Q: What is the target, and where does the antibody sit on it?

A: It is a ferredoxin from Actinomycetes, possibly a single domain of it. The site is a mostly helical surface with a short loop, where arginines and aspartates surround small residues such as alanine.

Q: Here is the target sequence: MLPTRELIDSLSMHAALDTETLASVVDALSDCEEAVTACSAGMLGEQDIDRMRLSVLHDLDCGDVVVATRRLLTRATSDDSALIAAQLEVCLMACRRSHDACSRTASVHEHCRLCAAATDRAADACRRALDALRS

And here is the starting antibody Fv: VH: QVQLQESGPGLVKPSETLSLTCTVSGFSSDDNTVHWVRQAPGKGLEWLGVINDDEETVYNTPFTSRLTISVDTSKNQFSLKLSSVTAADTAVYYCARDESFPTLHWGQGTLVTVSS VL: EIVLTQSPDFQSVTPKEKVTITCRASQSIRKDLHWYQQKPDQSPKLLIKHANQLLSGIPSRFSGSGSGTDFTLTINSLEAEDAATYYCQQFFSLPLTFGQGTKLEIK

The two are predicted to dock like this:
Amino acid sequence: MLPTRELIDSLSMHAALDTETLASVVDALSDCEEAVTACSAGMLGEQDIDRMRLSVLHDLDCGDVVVATRRLLTRATSDDSALIAAQLEVCLMACRRSHDACSRTASVHEHCRLCAAATDRAADACRRALDALRS
Amino acid sequence: QVQLQESGPGLVKPSETLSLTCTVSGFSSDDNTVHWVRQAPGKGLEWLGVINDDEETVYNTPFTSRLTISVDTSKNQFSLKLSSVTAADTAVYYCARDESFPTLHWGQGTLVTVSS
Amino acid sequence: EIVLTQSPDFQSVTPKEKVTITCRASQSIRKDLHWYQQKPDQSPKLLIKHANQLLSGIPSRFSGSGSGTDFTLTINSLEAEDAATYYCQQFFSLPLTFGQGTKLEIK
Repeated sequence: MLPTRELIDSLSMHAALDTETLASVVDALSDCEEAVTACSAGMLGEQDIDRMRLSVLHDLDCGDVVVATRRLLTRATSDDSALIAAQLEVCLMACRRSHDACSRTASVHEHCRLCAAATDRAADACRRALDALRS
Repeated sequence: QVQLQESGPGLVKPSETLSLTCTVSGFSSDDNTVHWVRQAPGKGLEWLGVINDDEETVYNTPFTSRLTISVDTSKNQFSLKLSSVTAADTAVYYCARDESFPTLHWGQGTLVTVSS
Repeated sequence: EIVLTQSPDFQSVTPKEKVTITCRASQSIRKDLHWYQQKPDQSPKLLIKHANQLLSGIPSRFSGSGSGTDFTLTINSLEAEDAATYYCQQFFSLPLTFGQGTKLEIK
């Protein structure tokens, strides 16, 4: 896996977010993508799948949004801070919905715990990036 | 807004069962996951176990033979029972609710003394 | 079980000084670590989640860093109200575990 900071440094020096903030968010989103993908599969294996059906959808939606957001941020093209902010807000929402779905059983099921931890960290990273854009 | 209130006897005799209740109140979701943590006087924090509204439990390994955690979801009451207590079980007992995993909302704690 | 070892156990500190507390995990916990502050007769108060994310309302003199096995809590300019016991706590796996605590006192 290539170091995110090194990749971003190779591209642009004029981003609306500094390189460390960008790298931190991109790393959190990468971990989140892995966690929600695994969690959606883990939920399908649970005995009460009918209860998990909406939670699986939230995980899948979060995965799609997180990938799009990570790709946007990795390009380090921040001339359009309005686009970046809008995408970060969508990402924050998707992470929180996946987190809420995983939190119900996070303290007893490992895949839900890992997902809930990763989505919470990703949500916080998105919020901090939004705050930095708006300061 | 969410409040946790631990209650139970402050004094328990050795070899008896320690019994505590944690009542969750306030404007919160109906999904409660409650942890029990204790702290011996002047010592560190020790996690005892967790239960969710589906009554799924996980206990810390040293306590699996003595500890029972249960819930009455109609009252939002969480109970802890620790059997065969000794002076080593003297501690402040906290309940703590998952607010938004991994963030916990802690109760005020209640001291239980094991003494003859 | 994941053992968290804090250092130091105790430190007497002069106001305005920088304080560093470390927490070492017995295995990688990625960033799944919290820092708590506990004052006498109070329940633990969460300061930092996910190793480095400062909670709203916590003074900016507090910061956290680290991932994997080695974590650090820093207080950049100690104030009198910071006298307390500090705990790290991991939530990577069950059982949830805490460090043994670091007590800070003011000289």

How do they meet?

A: I'll mark binder residues HC or LC for heavy or light chain and leave target residues unprefixed, numbering each chain sequentially. The heavy chain covers the loop from A106 to V108 and the nearby helices, while the light chain lies mainly along R113 to D124. All the structures and effects here are predictions from a model, and none has been checked by experiment.

Q: Taking the start as the reference, what does LC H50->E do?

A: Predicted binding is much weaker. LC H50, in CDR-L2, rests against A117, D120 and R121 and hydrogen-bonds to D120. With glutamate, the complex cannot be modelled reliably. Putting a negative charge beside D120, in place of a ring that can donate a hydrogen bond, probably turns attraction into repulsion.

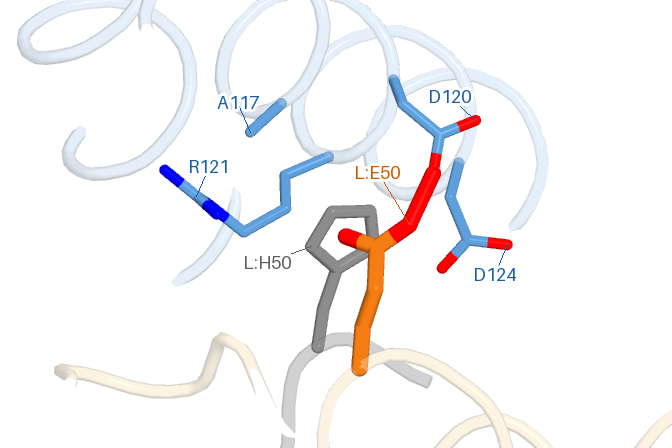
LC H50->E, with the old side chain gray, the new one orange, and target A117, D120, R121 and D124 blue. The close-ups each come from a single predicted structure, whose polar contacts are dashed; a bond that most other predictions lack is treated as absent in the text.

Q: What about HC D54->Q/HC F101->V?

A: This design also has far weaker predicted binding. In the reference, HC D54 in CDR-H2 forms salt bridges with R51 and R104. HC F101 in CDR-H3 nestles among A106, R113, A116 and A117, its backbone hydrogen-bonding to H99. The variant has no dependable placement. Losing the charge, the large ring or both could be responsible.

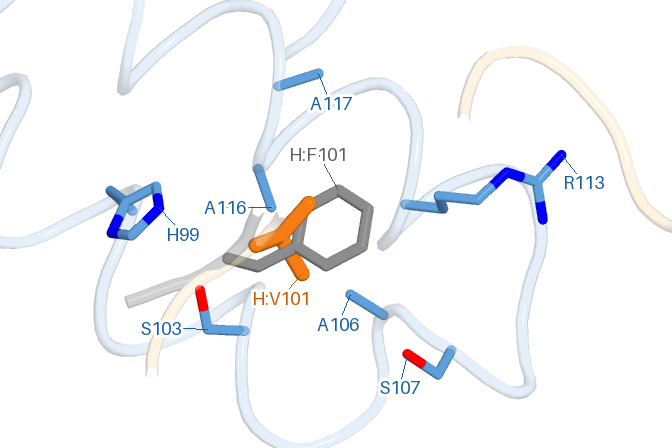
HC F101->V among target residues including H99, A106, R113, A116 and A117.

Q: And HC E99->D?

A: Predicted binding is stronger, and this design becomes the reference. Neither side chain at this CDR-H3 position keeps in contact with the target, but the interface shifts. LC Q53 gains a hydrogen bond to the R121 backbone, the LC L54 backbone gains one to R128, and LC L94 meets R113. Meanwhile HC H35 and HC D98 lose hydrogen bonds to S107, as does HC E56 to H109. The shorter acid may reseat the loop, though the contacts offer no direct explanation.

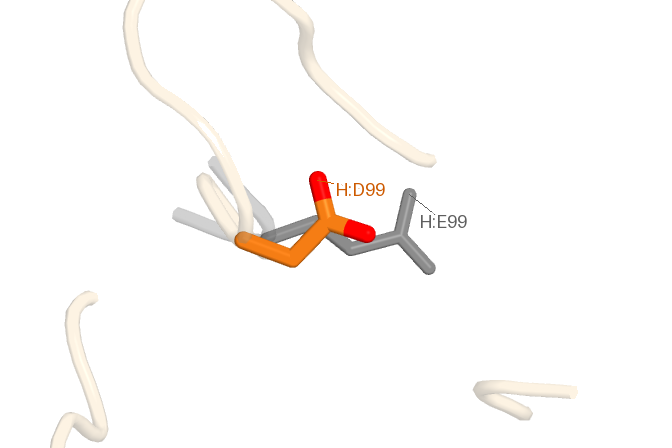
HC E99->D, with no target residue near enough to draw.

Q: How does HC S100->F fare?

A: It makes predicted binding much weaker. The CDR-H3 serine only grazes H99, S103 and D120. Phenylalanine does press against H99, but the backbone hydrogen bond from LC L54 to R128 disappears. The ring may be too bulky to fit without displacing other parts of the interface.

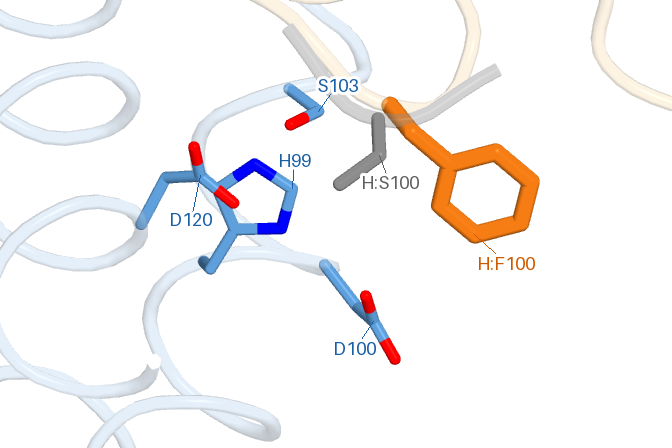
HC S100->F beside target H99, D100, S103 and D120.

Q: What happens with LC R30->G/LC Q53->M?

A: The pair gives stronger predicted binding, so both changes join the reference. Glycine in CDR-L1 gives up the arginine's salt bridge to target D31 and makes no lasting contact. In CDR-L2, glutamine hydrogen-bonds to the R121 backbone and touches R128, whereas methionine lies across R121, D124, A125 and R128. A flexible nonpolar chain plausibly suits the alanine and the carbon stems of its charged neighbours, but neither change can be credited separately.

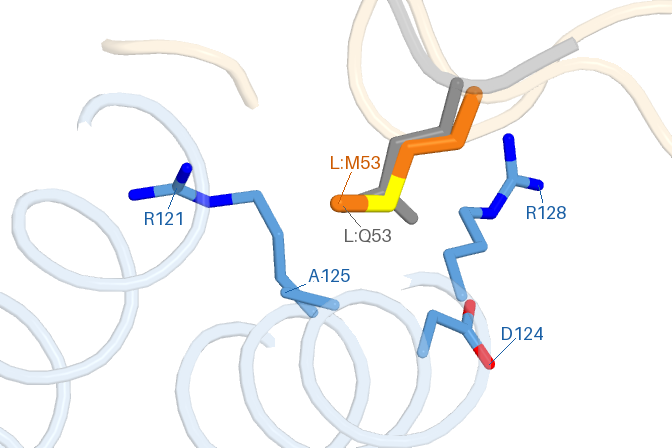
LC Q53->M with target R121, D124, A125 and R128.

Q: What comes of HC T103->A/HC L104->S?

A: Predicted binding is weaker, and the reference stays. Neither CDR-H3 position holds a target contact before or after. Elsewhere, LC D32 gains a salt bridge to R121 and LC F91 engages R113, but HC F101 loses its contact with A106 and its backbone hydrogen bonds to H99 and S103. One or both original residues may support the loop shape that presents HC F101.

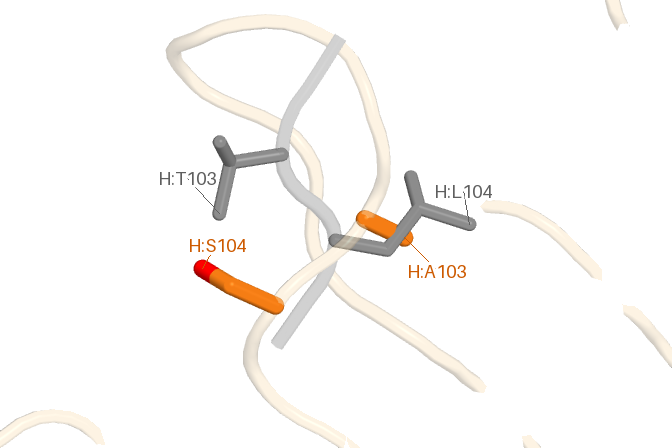
HC T103->A/HC L104->S, with the old binder laid onto the new pose and no target residue near enough to draw.

Q: And LC D32->N?

A: Here predicted binding is stronger, and the change is carried into the reference. The CDR-L1 aspartate just brushes L114 and A117, and asparagine brushes only A117, so no new contact accounts for the gain. A neutral amide may cost less than a charged group to shield from water beside these nonpolar residues.

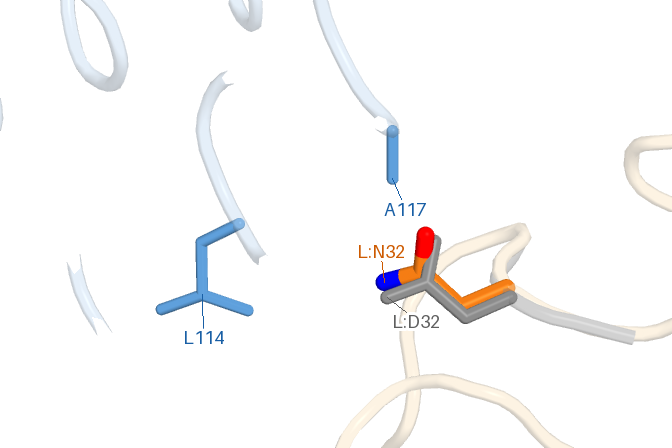
LC D32->N near target L114 and A117.

Q: What does HC F101->M do?

A: It leaves predicted binding far weaker. Phenylalanine fits against A106, R113 and A116, with backbone hydrogen bonds to H99 and S103; methionine contacts D120 instead. Its neighbours rearrange too: HC P102 moves from D120 to A117, and HC V50 and HC N52 let go of S107. The broad, rigid ring seems to anchor CDR-H3 in a way that a flexible hydrophobic chain does not.

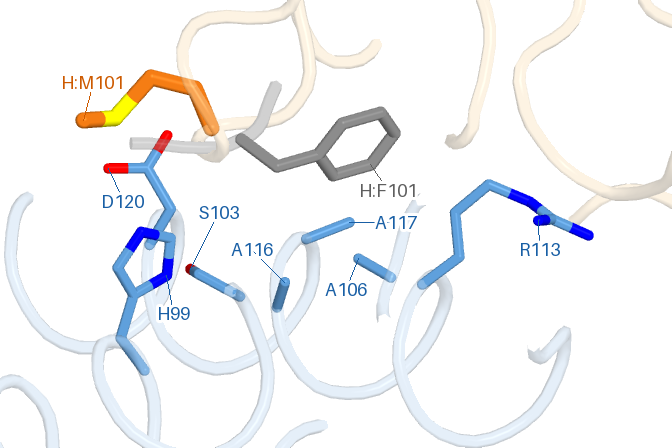
HC F101->M with target residues including H99, S103, A106, R113, A116 and D120.

Q: How about LC F92->I?

A: Predicted binding is about the same, so the reference keeps phenylalanine. Both side chains at this CDR-L3 position lean on L114. The isoleucine design adds a backbone hydrogen bond to R113 and a contact between HC F101 and A117, without a clear benefit. L114 appears to accept either an aromatic or an aliphatic partner.

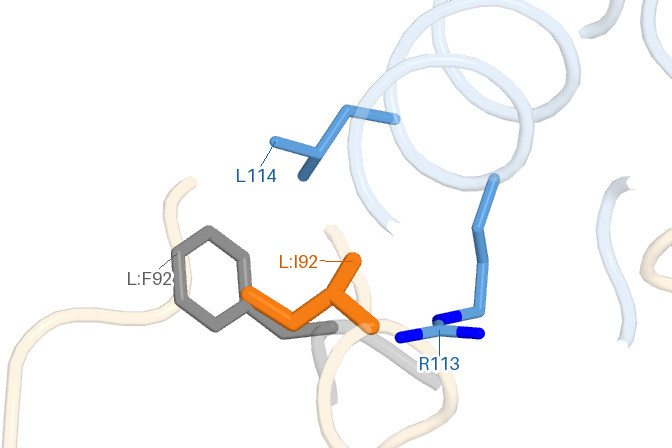
LC F92->I next to target R113 and L114.

Q: What is the result of LC K49->T/LC L54->Q?

A: Much weaker predicted binding. The framework residue LC K49 forms salt bridges with D120 and D124, and LC L54 in CDR-L2 hydrogen-bonds to R128 through its backbone. No trustworthy pose emerges for the variant. A short, neutral threonine cannot replace those salt bridges, which is a plausible cause, although the other change may contribute.

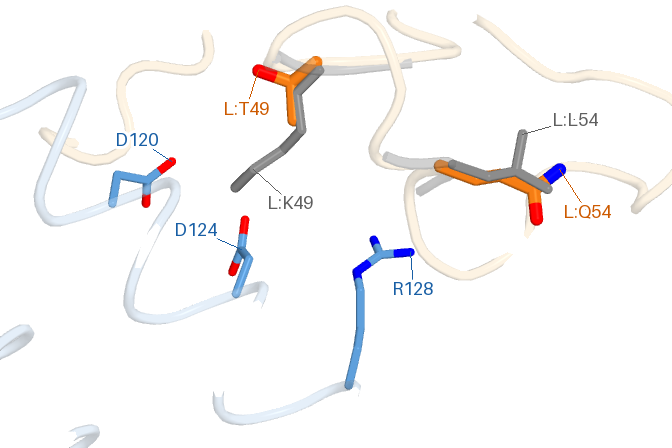
LC K49->T/LC L54->Q laid onto the earlier design's pose, with target D120, D124 and R128.

Q: And HC D98->E/LC K31->N?

A: Binding is predicted to be far weaker. In the reference, HC D98 in CDR-H3 has no persistent target contact, while LC K31 in CDR-L1 lies against R121. The new arrangement is too uncertain to read. A longer acid might disturb CDR-H3, or asparagine might fall short of R121, but the two effects cannot be separated.

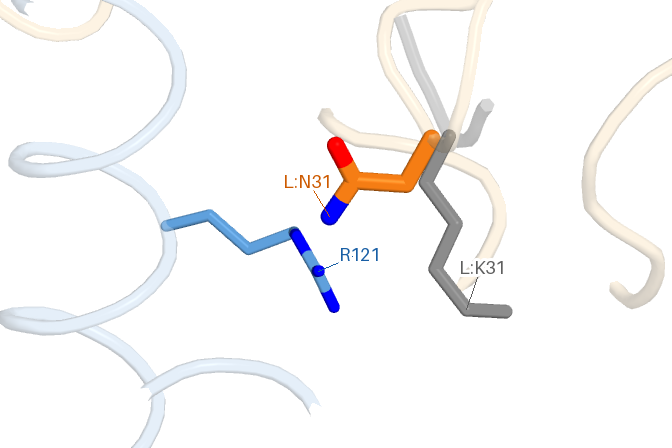
LC K31->N laid onto the earlier design's pose, beside target R121.

Q: What about HC E56->V/HC D98->L?

A: Again predicted binding is much weaker, with no reliable complex to inspect. HC E56 in CDR-H2 ordinarily rests on V108, and valine has less reach. This design and the previous one both replace HC D98, suggesting that the aspartate helps shape its loop, though each carries another change that could be to blame.

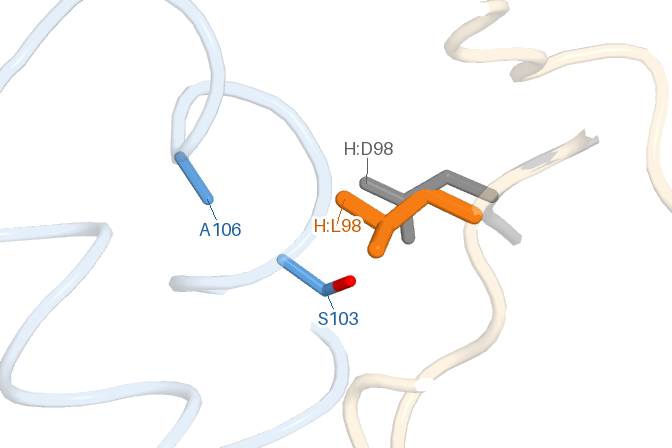
HC D98->L laid onto the earlier design's pose, near target S103 and A106.

Q: How does HC D54->Y/LC K31->E turn out?

A: Predicted binding is essentially unchanged, and the reference stands. HC D54 by now only skims R51, whereas tyrosine lies against R51 and T105. LC E31 keeps the contact with R121 and adds a salt bridge to it. Further salt bridges link HC D53 to R104 and HC E56 to R51. Such surface charge pairs may barely repay the cost of losing contact with water.

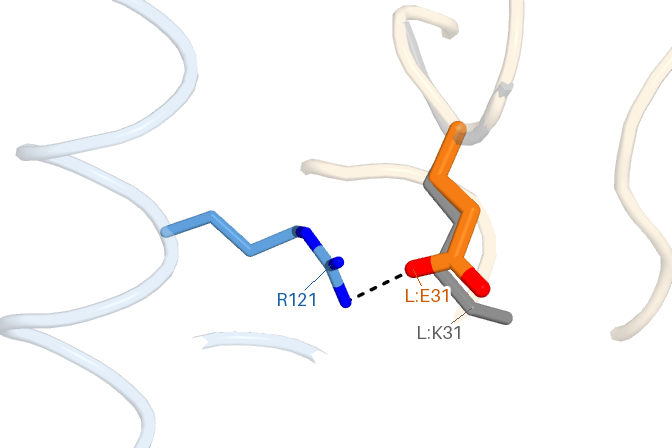
LC K31->E beside target R121.

Q: What does HC D31->Y do?

A: It leaves predicted binding about level and is not kept. This CDR-H1 aspartate both touches R104 and forms a salt bridge with it, while tyrosine keeps only the packing. Either the bridge contributes little, or a ring against the arginine makes up for it.

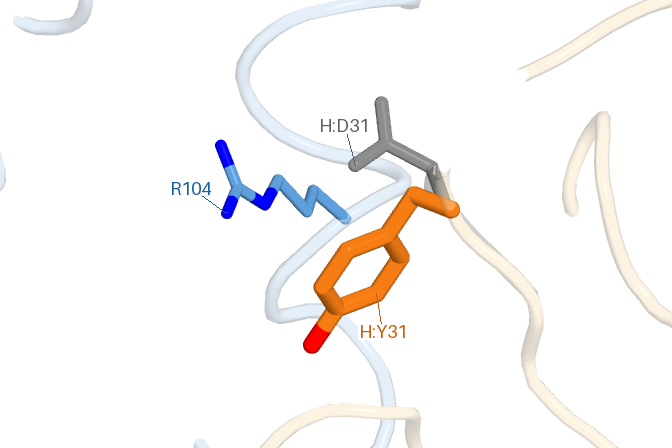
HC D31->Y beside target R104.

Q: And HC P102->L/LC M53->V?

A: Predicted binding becomes much weaker. HC P102 in CDR-H3 sits against D120, and LC M53 spans the patch from R121 to R128; the variant cannot be placed with confidence. Leucine removes proline's backbone constraint, and valine is shorter and more branched than methionine, so either could spoil the fit.

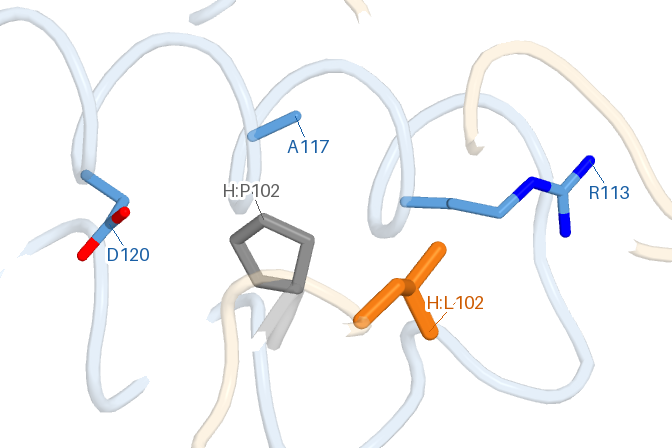
HC P102->L laid onto the earlier design's pose, with target R113, A117 and D120.

Q: What happens with HC D31->Y/LC M53->D?

A: This design has weaker predicted binding. Tyrosine again rests on R104 without the salt bridge, and since that change alone makes little difference, LC M53->D is the likelier cause. Aspartate pairs with R128, but gives up methionine's broad packing and brings a negative charge close to D124. Hydrogen bonds are also lost from HC F101 to S103, LC H50 to R121 and LC L54 to R128.

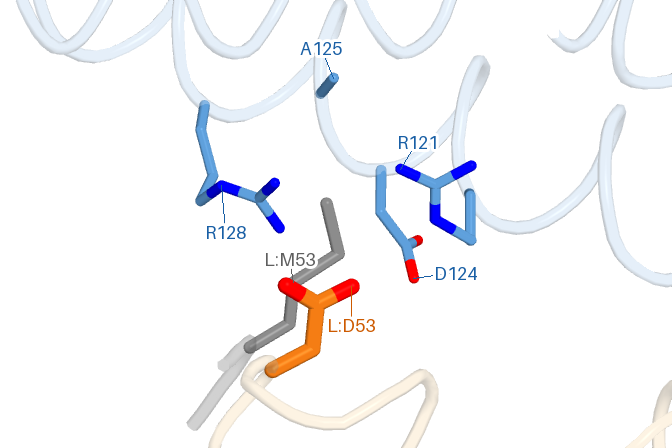
LC M53->D with target R121, D124, A125 and R128.

Q: How about LC S93->D?

A: Predicted binding is far weaker. The CDR-L3 serine makes only glancing contact with R113, and the aspartate design yields no credible pose. So slight a contact does not explain the drop, though repulsion from nearby E110 is one possibility.

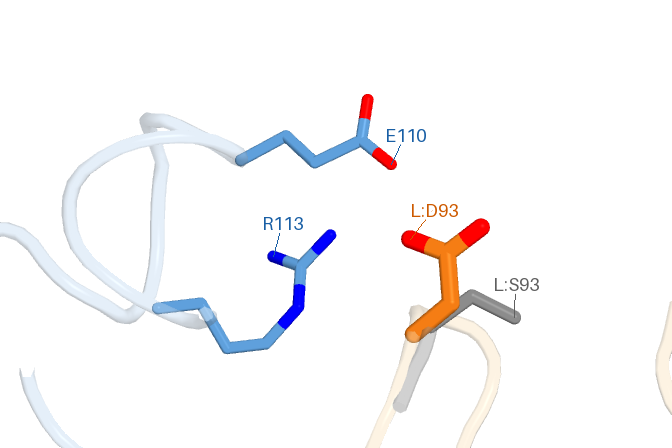
LC S93->D laid onto the earlier design's pose, near target E110 and R113.

Q: Which design comes out best overall?

A: The one carrying HC E99->D/LC R30->G/LC D32->N/LC Q53->M. Its predicted binding is much stronger than the start's, and its interface is modelled with confidence. Its sequence is: VH: QVQLQESGPGLVKPSETLSLTCTVSGFSSDDNTVHWVRQAPGKGLEWLGVINDDEETVYNTPFTSRLTISVDTSKNQFSLKLSSVTAADTAVYYCARDDSFPTLHWGQGTLVTVSS VL: EIVLTQSPDFQSVTPKEKVTITCRASQSIGKNLHWYQQKPDQSPKLLIKHANMLLSGIPSRFSGSGSGTDFTLTINSLEAEDAATYYCQQFFSLPLTFGQGTKLEIK

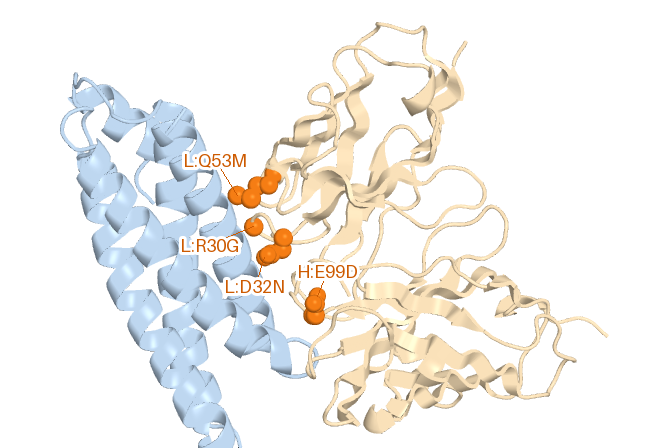
The whole final complex, with the target pale blue, the binder pale orange and the side chains that differ from the start as orange spheres.

Q: So what does this target want from a binder?

A: The predictions favor an aromatic anchor at HC F101, against A106, R113 and A116, and a hydrogen-bonding ring at LC H50 facing D120. They also appear to favor a positive LC K49 by D120 and D124, a rigid HC P102, and a long nonpolar LC M53 across R121 to R128, though that evidence comes from paired changes. L114 accepts phenylalanine or isoleucine at LC 92. Away from the main contacts, the shorter acid is preferred at HC 99 and a neutral amide at LC 32.

They disfavor acids at LC 50, LC 93 and probably LC 53, a bulky ring at HC 100, and loss of the ring at HC 101. HC D98, HC T103 and HC L104 deserve caution because they may support CDR-H3. HC 31, HC 54 and LC 31 allow some variation, but extra salt bridges to this target's arginines do not by themselves ensure stronger predicted binding.